Editing a minibinder against N-methyl-L-tryptophan oxidase

Our target is N-methyl-L-tryptophan oxidase, a bacterial flavin enzyme. Every structure and binding outcome here is a computational prediction, and none comes from an experiment.

Target sequence: MVTERYDVVVAGAGGMGSAALYHLARRGVRVCAVERFGIAHDRGSSHGDTRLIRKAYMEHPDYVPLLHRAYELWEELEDEEVGELFARVGLLVAGDPNAEAMQGQAACYQAHDLPHEQLDAAAIAARYPGLAFPEEWSGFYDPLGGFLRVEDCVRRHVALAQQHGAKLYTGETILSWRREGAGVVVETERRRLLATRLVLATGAWAVPDLCRLGVAACVVRKVLLWYQGRGVEQYARGAFPCFFIADGEQYFYGFPAEAPWGLKLAEHNVSHDPVDDPLQLDRALTDGDQPCVLDFLVRFFPALQPELSKYAVCMYSLTPDKNFVLDIHPECPAVVFGAGFSGHGFKFSPVVGEILAELALEGDTQHPIEFLRLSRFAQRRS

Starting binder, 64 residues: MSEEEKRRELKRMVRILKDYGVAFLGELARYVNNPSKESLKSLENARRKLVKQMDAIVEFIRES

Modelled complex:
Amino acid sequence: MVTERYDVVVAGAGGMGSAALYHLARRGVRVCAVERFGIAHDRGSSHGDTRLIRKAYMEHPDYVPLLHRAYELWEELEDEEVGELFARVGLLVAGDPNAEAMQGQAACYQAHDLPHEQLDAAAIAARYPGLAFPEEWSGFYDPLGGFLRVEDCVRRHVALAQQHGAKLYTGETILSWRREGAGVVVETERRRLLATRLVLATGAWAVPDLCRLGVAACVVRKVLLWYQGRGVEQYARGAFPCFFIADGEQYFYGFPAEAPWGLKLAEHNVSHDPVDDPLQLDRALTDGDQPCVLDFLVRFFPALQPELSKYAVCMYSLTPDKNFVLDIHPECPAVVFGAGFSGHGFKFSPVVGEILAELALEGDTQHPIEFLRLSRFAQRRS
Amino acid sequence: MSEEEKRRELKRMVRILKDYGVAFLGELARYVNNPSKESLKSLENARRKLVKQMDAIVEFIRES
């Protein structure tokens, strides 16, 4: 049994954990991460080739200050030999003007003075002849939107963290952690880690801890689907943006078609397959996984004759209000955590990593995260 | 306005300038790839917003 001492231990090296590892390492502390699987693995929520990024934020306008910083940090990460991390292809947000998402997007553009172009259905069809929306629909073209190459982003954060001296233990599971004096002891299958601070960034595996802290969180299965087929070139990168489409209150998101797999999209918020144990997640495609997405494509992407080329299964860790939790642990001041990213957190990973590093090292952050604190779930009676 | 407050406001204005710069470059690329009356109008609108932000920055500097 090996005993090692660190200033900070990071639990998990997925999207958030790898960013936290990097921001800690670049500040010069002795830091390690422990990751149950491999780097950029497909067993969590930070895989599937691509994730949307945007500044205008229908979910909550207070995310926009965090996104200003996230965009700066993504730009800094790209200035190396790593190729494209952030494809700035634009984003079409379109749908029923009465949908909550469409109203929230409009309010966000107004509140934050963000670039956008308002389009009616005729203008959308003229710009994107492969799309067919109802006449009453409207949209926004968001020139700041695009997508992140997820696995490359995670690898980039890890590589930079290691260049700054971070240690990484992969294929190794944390069995327990406990407060010990002013610090924390972390036990794994192979070693004991003595740490001044612990950062928890364990994705779906954090949900039981959130529940113990009184947050009604859950894990759900989500399926990512790629389609080739006749007509896919009308939706190819260069001619077509990322998209977020509100069909009433059912939301679909996707990415321009790229070789070798084609057009990627997913249903975002209505399909709900609970996951009791993330290790037992069914990653096989089932008969029920495609019908709603195929119906969406038949109705709105009429130029495409879709042929499934690839799929991936991921998880959302949902909080009751669908907002993240970023805080110091209420029972152990040496522990900070990020959890409950609710299917829309990856674009924030570098600023979340910076926030977690600030909380761990300074006990506070200048980033405006009050709306993300755990205390928002406490009843005022307590 | 304190010097720290002026610097903070100027940084905010520069961030807005960068955003409109990205938007302009995106519309320029779209026009180059698919010239039309529609894409030219969008490019001209993006230019106007970018220039408006440049003017606002210079005015802020002069008045501060």

The target's site includes loop residues Lys55, Asp113, Leu114, Pro115, His116, Pro143 and Leu144, strand residue Glu117, and helical residues His68, Glu72, His112 and Arg127.

On the binder's first helix, Arg15 hydrogen-bonds to target His68, Asp19 forms a salt bridge with target Lys55, Tyr20 hydrogen-bonds to target Asp113, and Ala23 rests against both prolines. On its second helix, Glu38 pairs with target Arg127, and Ser42 hydrogen-bonds to target Glu117. Each candidate is made from the best design so far and compared with it.

Is binding worse or better with isoleucine 16 to arginine, arginine 30 to glutamate and lysine 49 to tyrosine? Prediction: Worse. Binder Arg16 gains a salt bridge to target Asp113, and Tyr49 lies against target Glu117. The pose shifts, with position 30 leaving target Arg127 for Arg237, near the target's negative Glu84, and binder Arg15 losing its hydrogen bond. The new salt bridges apparently do not repay the rearrangement.

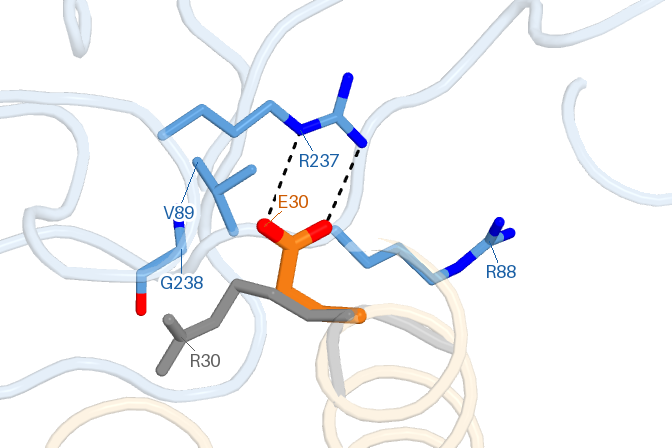
Arginine 30 to glutamate near target Val89, Arg237 and Gly238, with the old binder overlaid on the new pose, the old side chain gray, the new orange and target residues blue. Here and below, any dashes link polar atoms that lie close in one sampled model; the description keeps to bonds found in a majority of the models.

How do arginine 15 to lysine and aspartate 19 to glutamate alter the interaction? Prediction: It is greatly diminished. The binder can no longer be placed reliably. Both charges are preserved, so the former contacts with target His68 or Lys55 may depend on side-chain shape and reach.

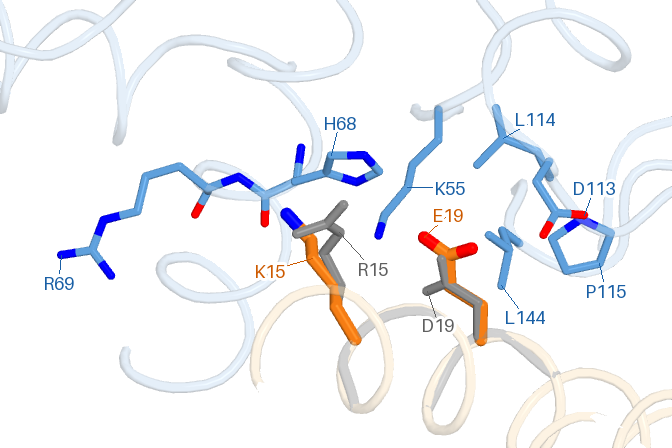
Arginine 15 to lysine and aspartate 19 to glutamate, overlaid on the earlier pose near target Lys55 and His68.

After glutamate 27 to aspartate and glutamate 38 to aspartate, does the binder bind more or less avidly? Prediction: More avidly, it seems. Binder Asp38 keeps the salt bridge to target Arg127 while clearing target Glu117, though binder Asp27 remains near that acid. Shorter side chains may ease repulsion. We carry both edits forward.

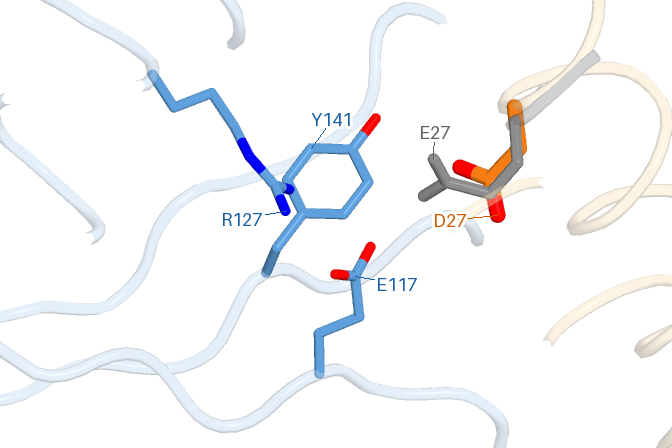
Glutamate 27 to aspartate near target Glu117, Arg127 and Tyr141.

How would isoleucine 16 to valine, tyrosine 20 to histidine and arginine 30 to threonine change engagement? Prediction: They weaken it severely. The old residues touched target Asp113, Pro115 and Arg127. No dependable pose emerges for the new ones, and we cannot single out a cause.

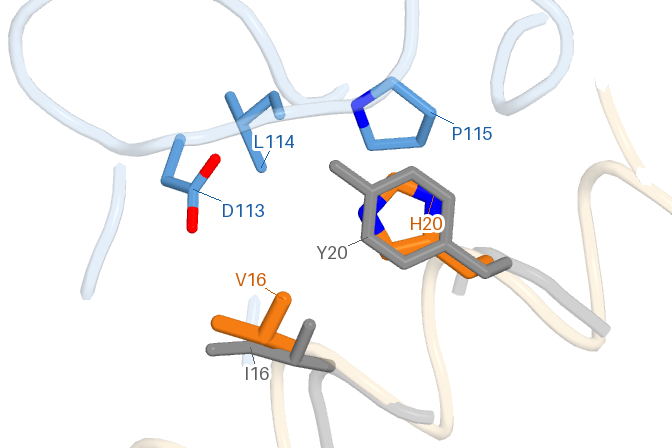
Isoleucine 16 to valine and tyrosine 20 to histidine near target Asp113 and Pro115.

Does asparagine 33 to lysine give better affinity than the best design so far? Prediction: No, about equal affinity. The asparagine had no steady partner, while the lysine reaches target Gly238. That extra touch seems to add little, so asparagine stays.

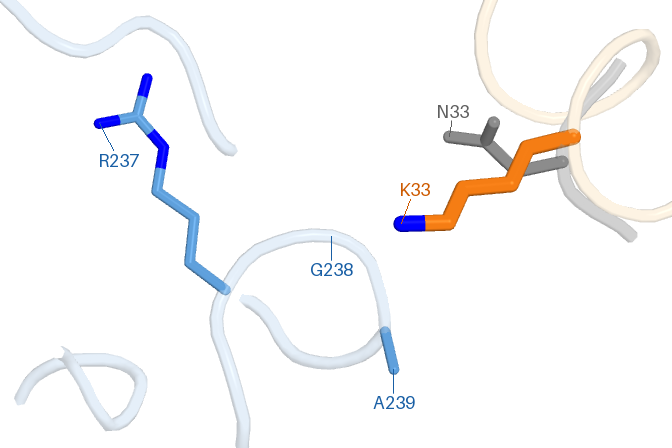
Asparagine 33 to lysine near target Arg237, Gly238 and Ala239.

If arginine 30 to glutamine were the only difference, would binding remain the same? Prediction: No, it would fall sharply. The arginine lay against target Arg127, whereas glutamine only grazes target Tyr141, and binder Asp38 loses its salt bridge too. Arginines can stack their flat ends despite sharing a charge, which may help here.

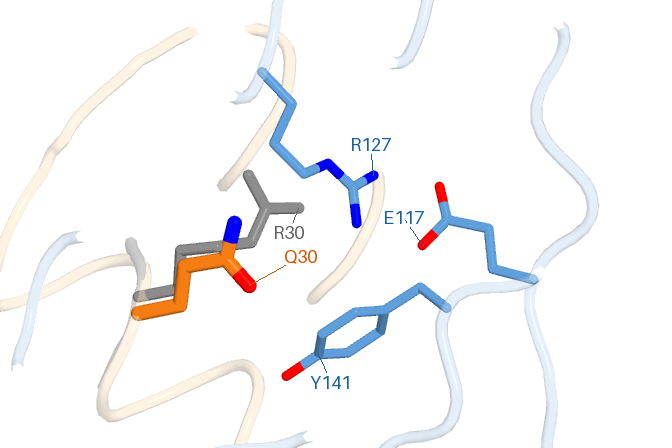
Arginine 30 to glutamine near target Glu117, Arg127 and Tyr141.

Is binding worse or better with aspartate 27 to glutamate? Prediction: Worse. Either acid sits near target Glu117, but now binder Asp38 approaches it as well. This lone reversal shows that the shorter residue is favored at 27, perhaps because it crowds the negative charges less.

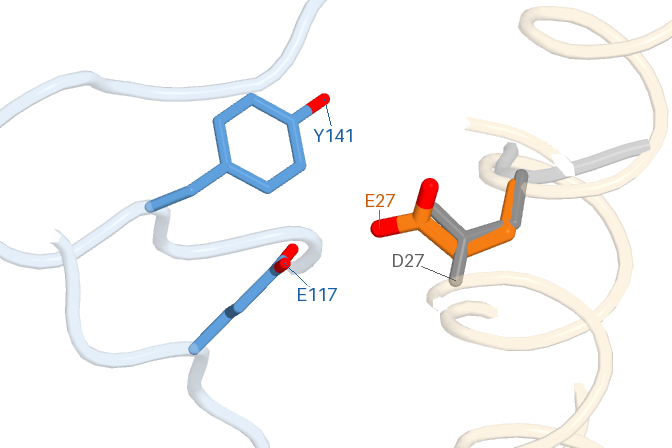
Aspartate 27 to glutamate near target Glu117 and Tyr141.

How does arginine 30 to serine alter the interaction? Prediction: It is greatly diminished. Contact with target Arg127 disappears, and serine finds no lasting replacement. Removing a like charge apparently cannot compensate for losing the long side chain.

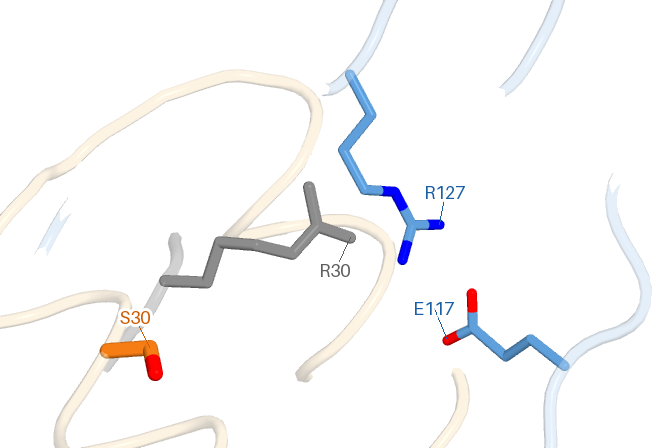
Arginine 30 to serine near target Glu117 and Arg127.

After aspartate 27 to glutamate and lysine 49 to glutamine, does the binder bind more or less avidly? Prediction: Less avidly, it seems. Binder Glu27 again neighbors target Glu117, and position 49 loses its faint touch on target His116. The longer acid was unfavorable alone and could explain this result.

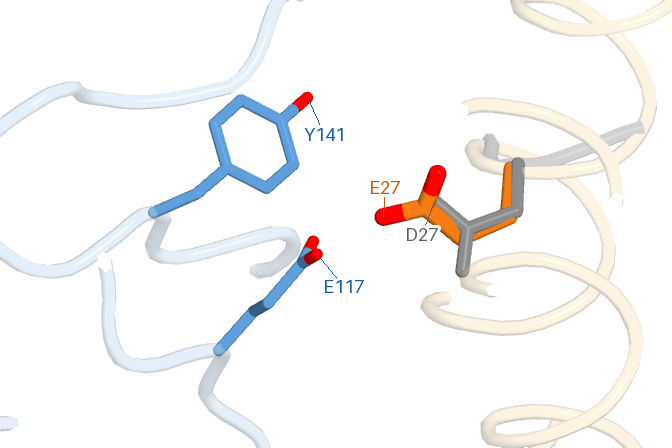
Aspartate 27 to glutamate beside target Glu117 and Tyr141.

How would glycine 21 to methionine, aspartate 27 to glutamate and aspartate 38 to glutamate change engagement? Prediction: They weaken it. Position 21 has no steady target contact before or after. Binder Glu38 keeps the bridge to target Arg127, but both lengthened acids lie near target Glu117, plausibly restoring repulsion.

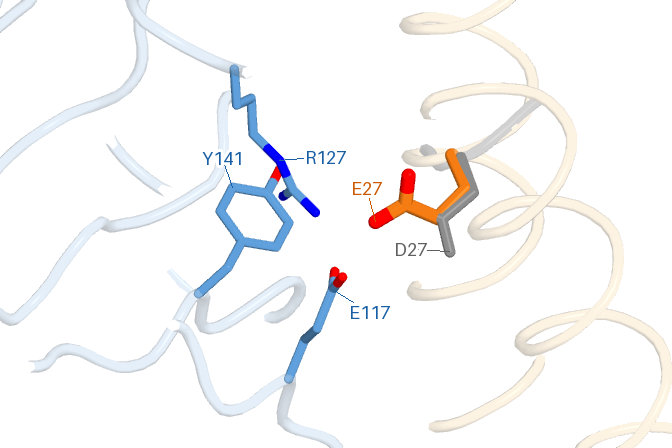
Aspartate 27 to glutamate near target Glu117, Arg127 and Tyr141.

Do isoleucine 16 to valine, aspartate 19 to asparagine and aspartate 38 to alanine give better affinity? Prediction: No, far poorer affinity. The binder's placement becomes uncertain. Removing the charges that paired with target Lys55 and Arg127 is a likely cause, though trimming the side chain beside target Asp113 may contribute.

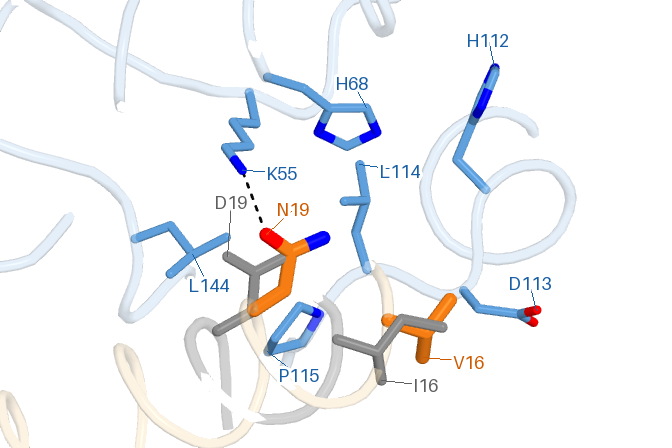
Isoleucine 16 to valine and aspartate 19 to asparagine near target Lys55, Asp113 and Leu144.

With arginine 15 to aspartate, tyrosine 20 to arginine and arginine 30 to tryptophan, would binding remain the same? Prediction: No, it would drop steeply. The partners of target His68, Asp113 and Arg127 all change in charge or shape. Without a trustworthy pose, contacts cannot tell us which matters most.

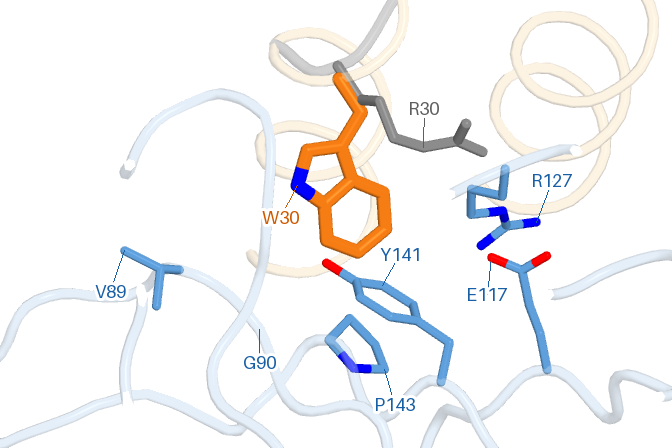
Arginine 30 to tryptophan, overlaid on the earlier pose near target Glu117, Arg127 and Tyr141.

Is binding worse or better with tyrosine 20 to histidine, aspartate 38 to glutamate and lysine 49 to glutamine? Prediction: Better. Binder His20 keeps tyrosine's contact with target Pro115 and hydrogen-bonds to the backbone of target Asp113. Where lysine only brushed target His116, binder Gln49 now bonds to its backbone, as does binder Asn45. Binder Glu38 adds packing against target Arg127, though it nears target Glu117 again.

These gains seem to outweigh losing binder Arg15's hydrogen bond and the packing of binder Val22 and Arg30. Each edit has appeared in a poorer candidate, so context probably matters. We carry all three forward.

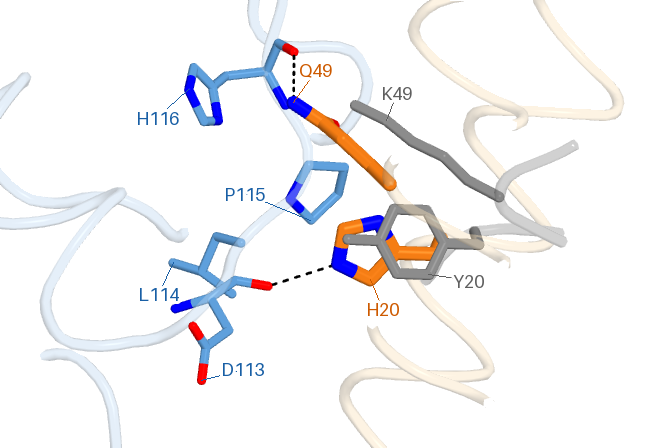
Tyrosine 20 to histidine and lysine 49 to glutamine near target Asp113, Pro115 and His116.

How does arginine 30 to tyrosine alter the interaction? Prediction: It is diminished. Arginine sat near target Arg127, while tyrosine touches target Ala239 and hydrogen-bonds to its backbone. Other contacts form too, but binder Gln49 stops packing against target His116, which may be part of the cost.

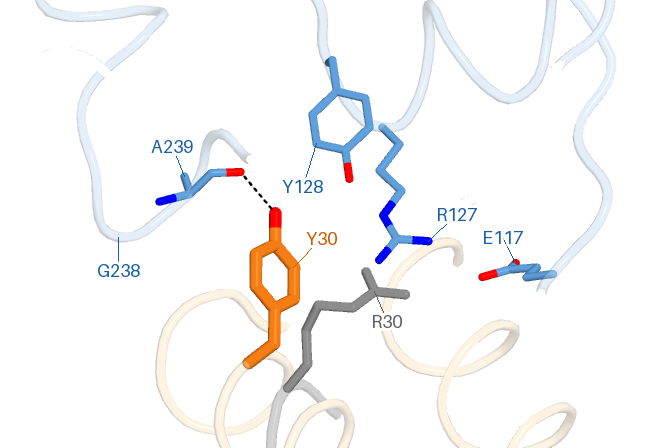
Arginine 30 to tyrosine near target Arg127, Gly238 and Ala239.

After leucine 25 to glutamate, does the binder bind more or less avidly? Prediction: More avidly, it seems. Neither residue touches the target consistently, so the contacts do not explain the gain. We keep the edit.

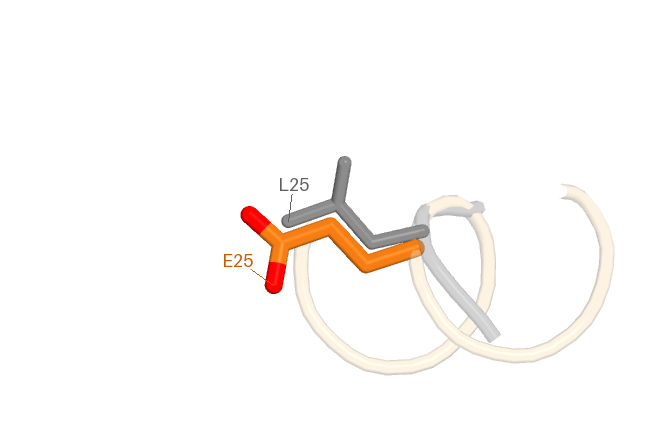
Leucine 25 to glutamate, with no target residue close enough to draw.

That candidate is the best overall, with a confidently modelled interface and far better predicted binding than the start. It carries tyrosine 20 to histidine, leucine 25 to glutamate, glutamate 27 to aspartate and lysine 49 to glutamine, with position 38 back at glutamate.

Final sequence: MSEEEKRRELKRMVRILKDHGVAFEGDLARYVNNPSKESLKSLENARRQLVKQMDAIVEFIRES

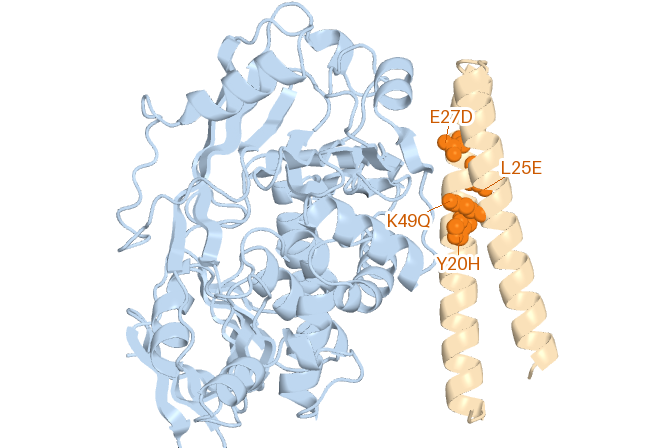
The final complex, with the target pale blue, the binder pale orange and side chains that differ from the start as orange spheres.

What, then, does this target want? On the binder's first helix, the predictions favor Arg15 against target His68 and Glu72, Ile16 against target Asp113, Asp19 paired with target Lys55, and small Ala23 against target Pro115 and Pro143, although none was tested alone. Single edits support a short acid at 27, arginine at 30 beside target Arg127 and, for unclear reasons, glutamate at 25.

The predictions also favor an acid at binder position 38 to pair with target Arg127, and polar side chains that bond to the target's loop backbone, with binder His20 and Gln49 succeeding in combination with Glu38. They argue against lengthening the acid at 27, replacing the arginine at 30, or changing 15 and 19 together, even when the charges are preserved.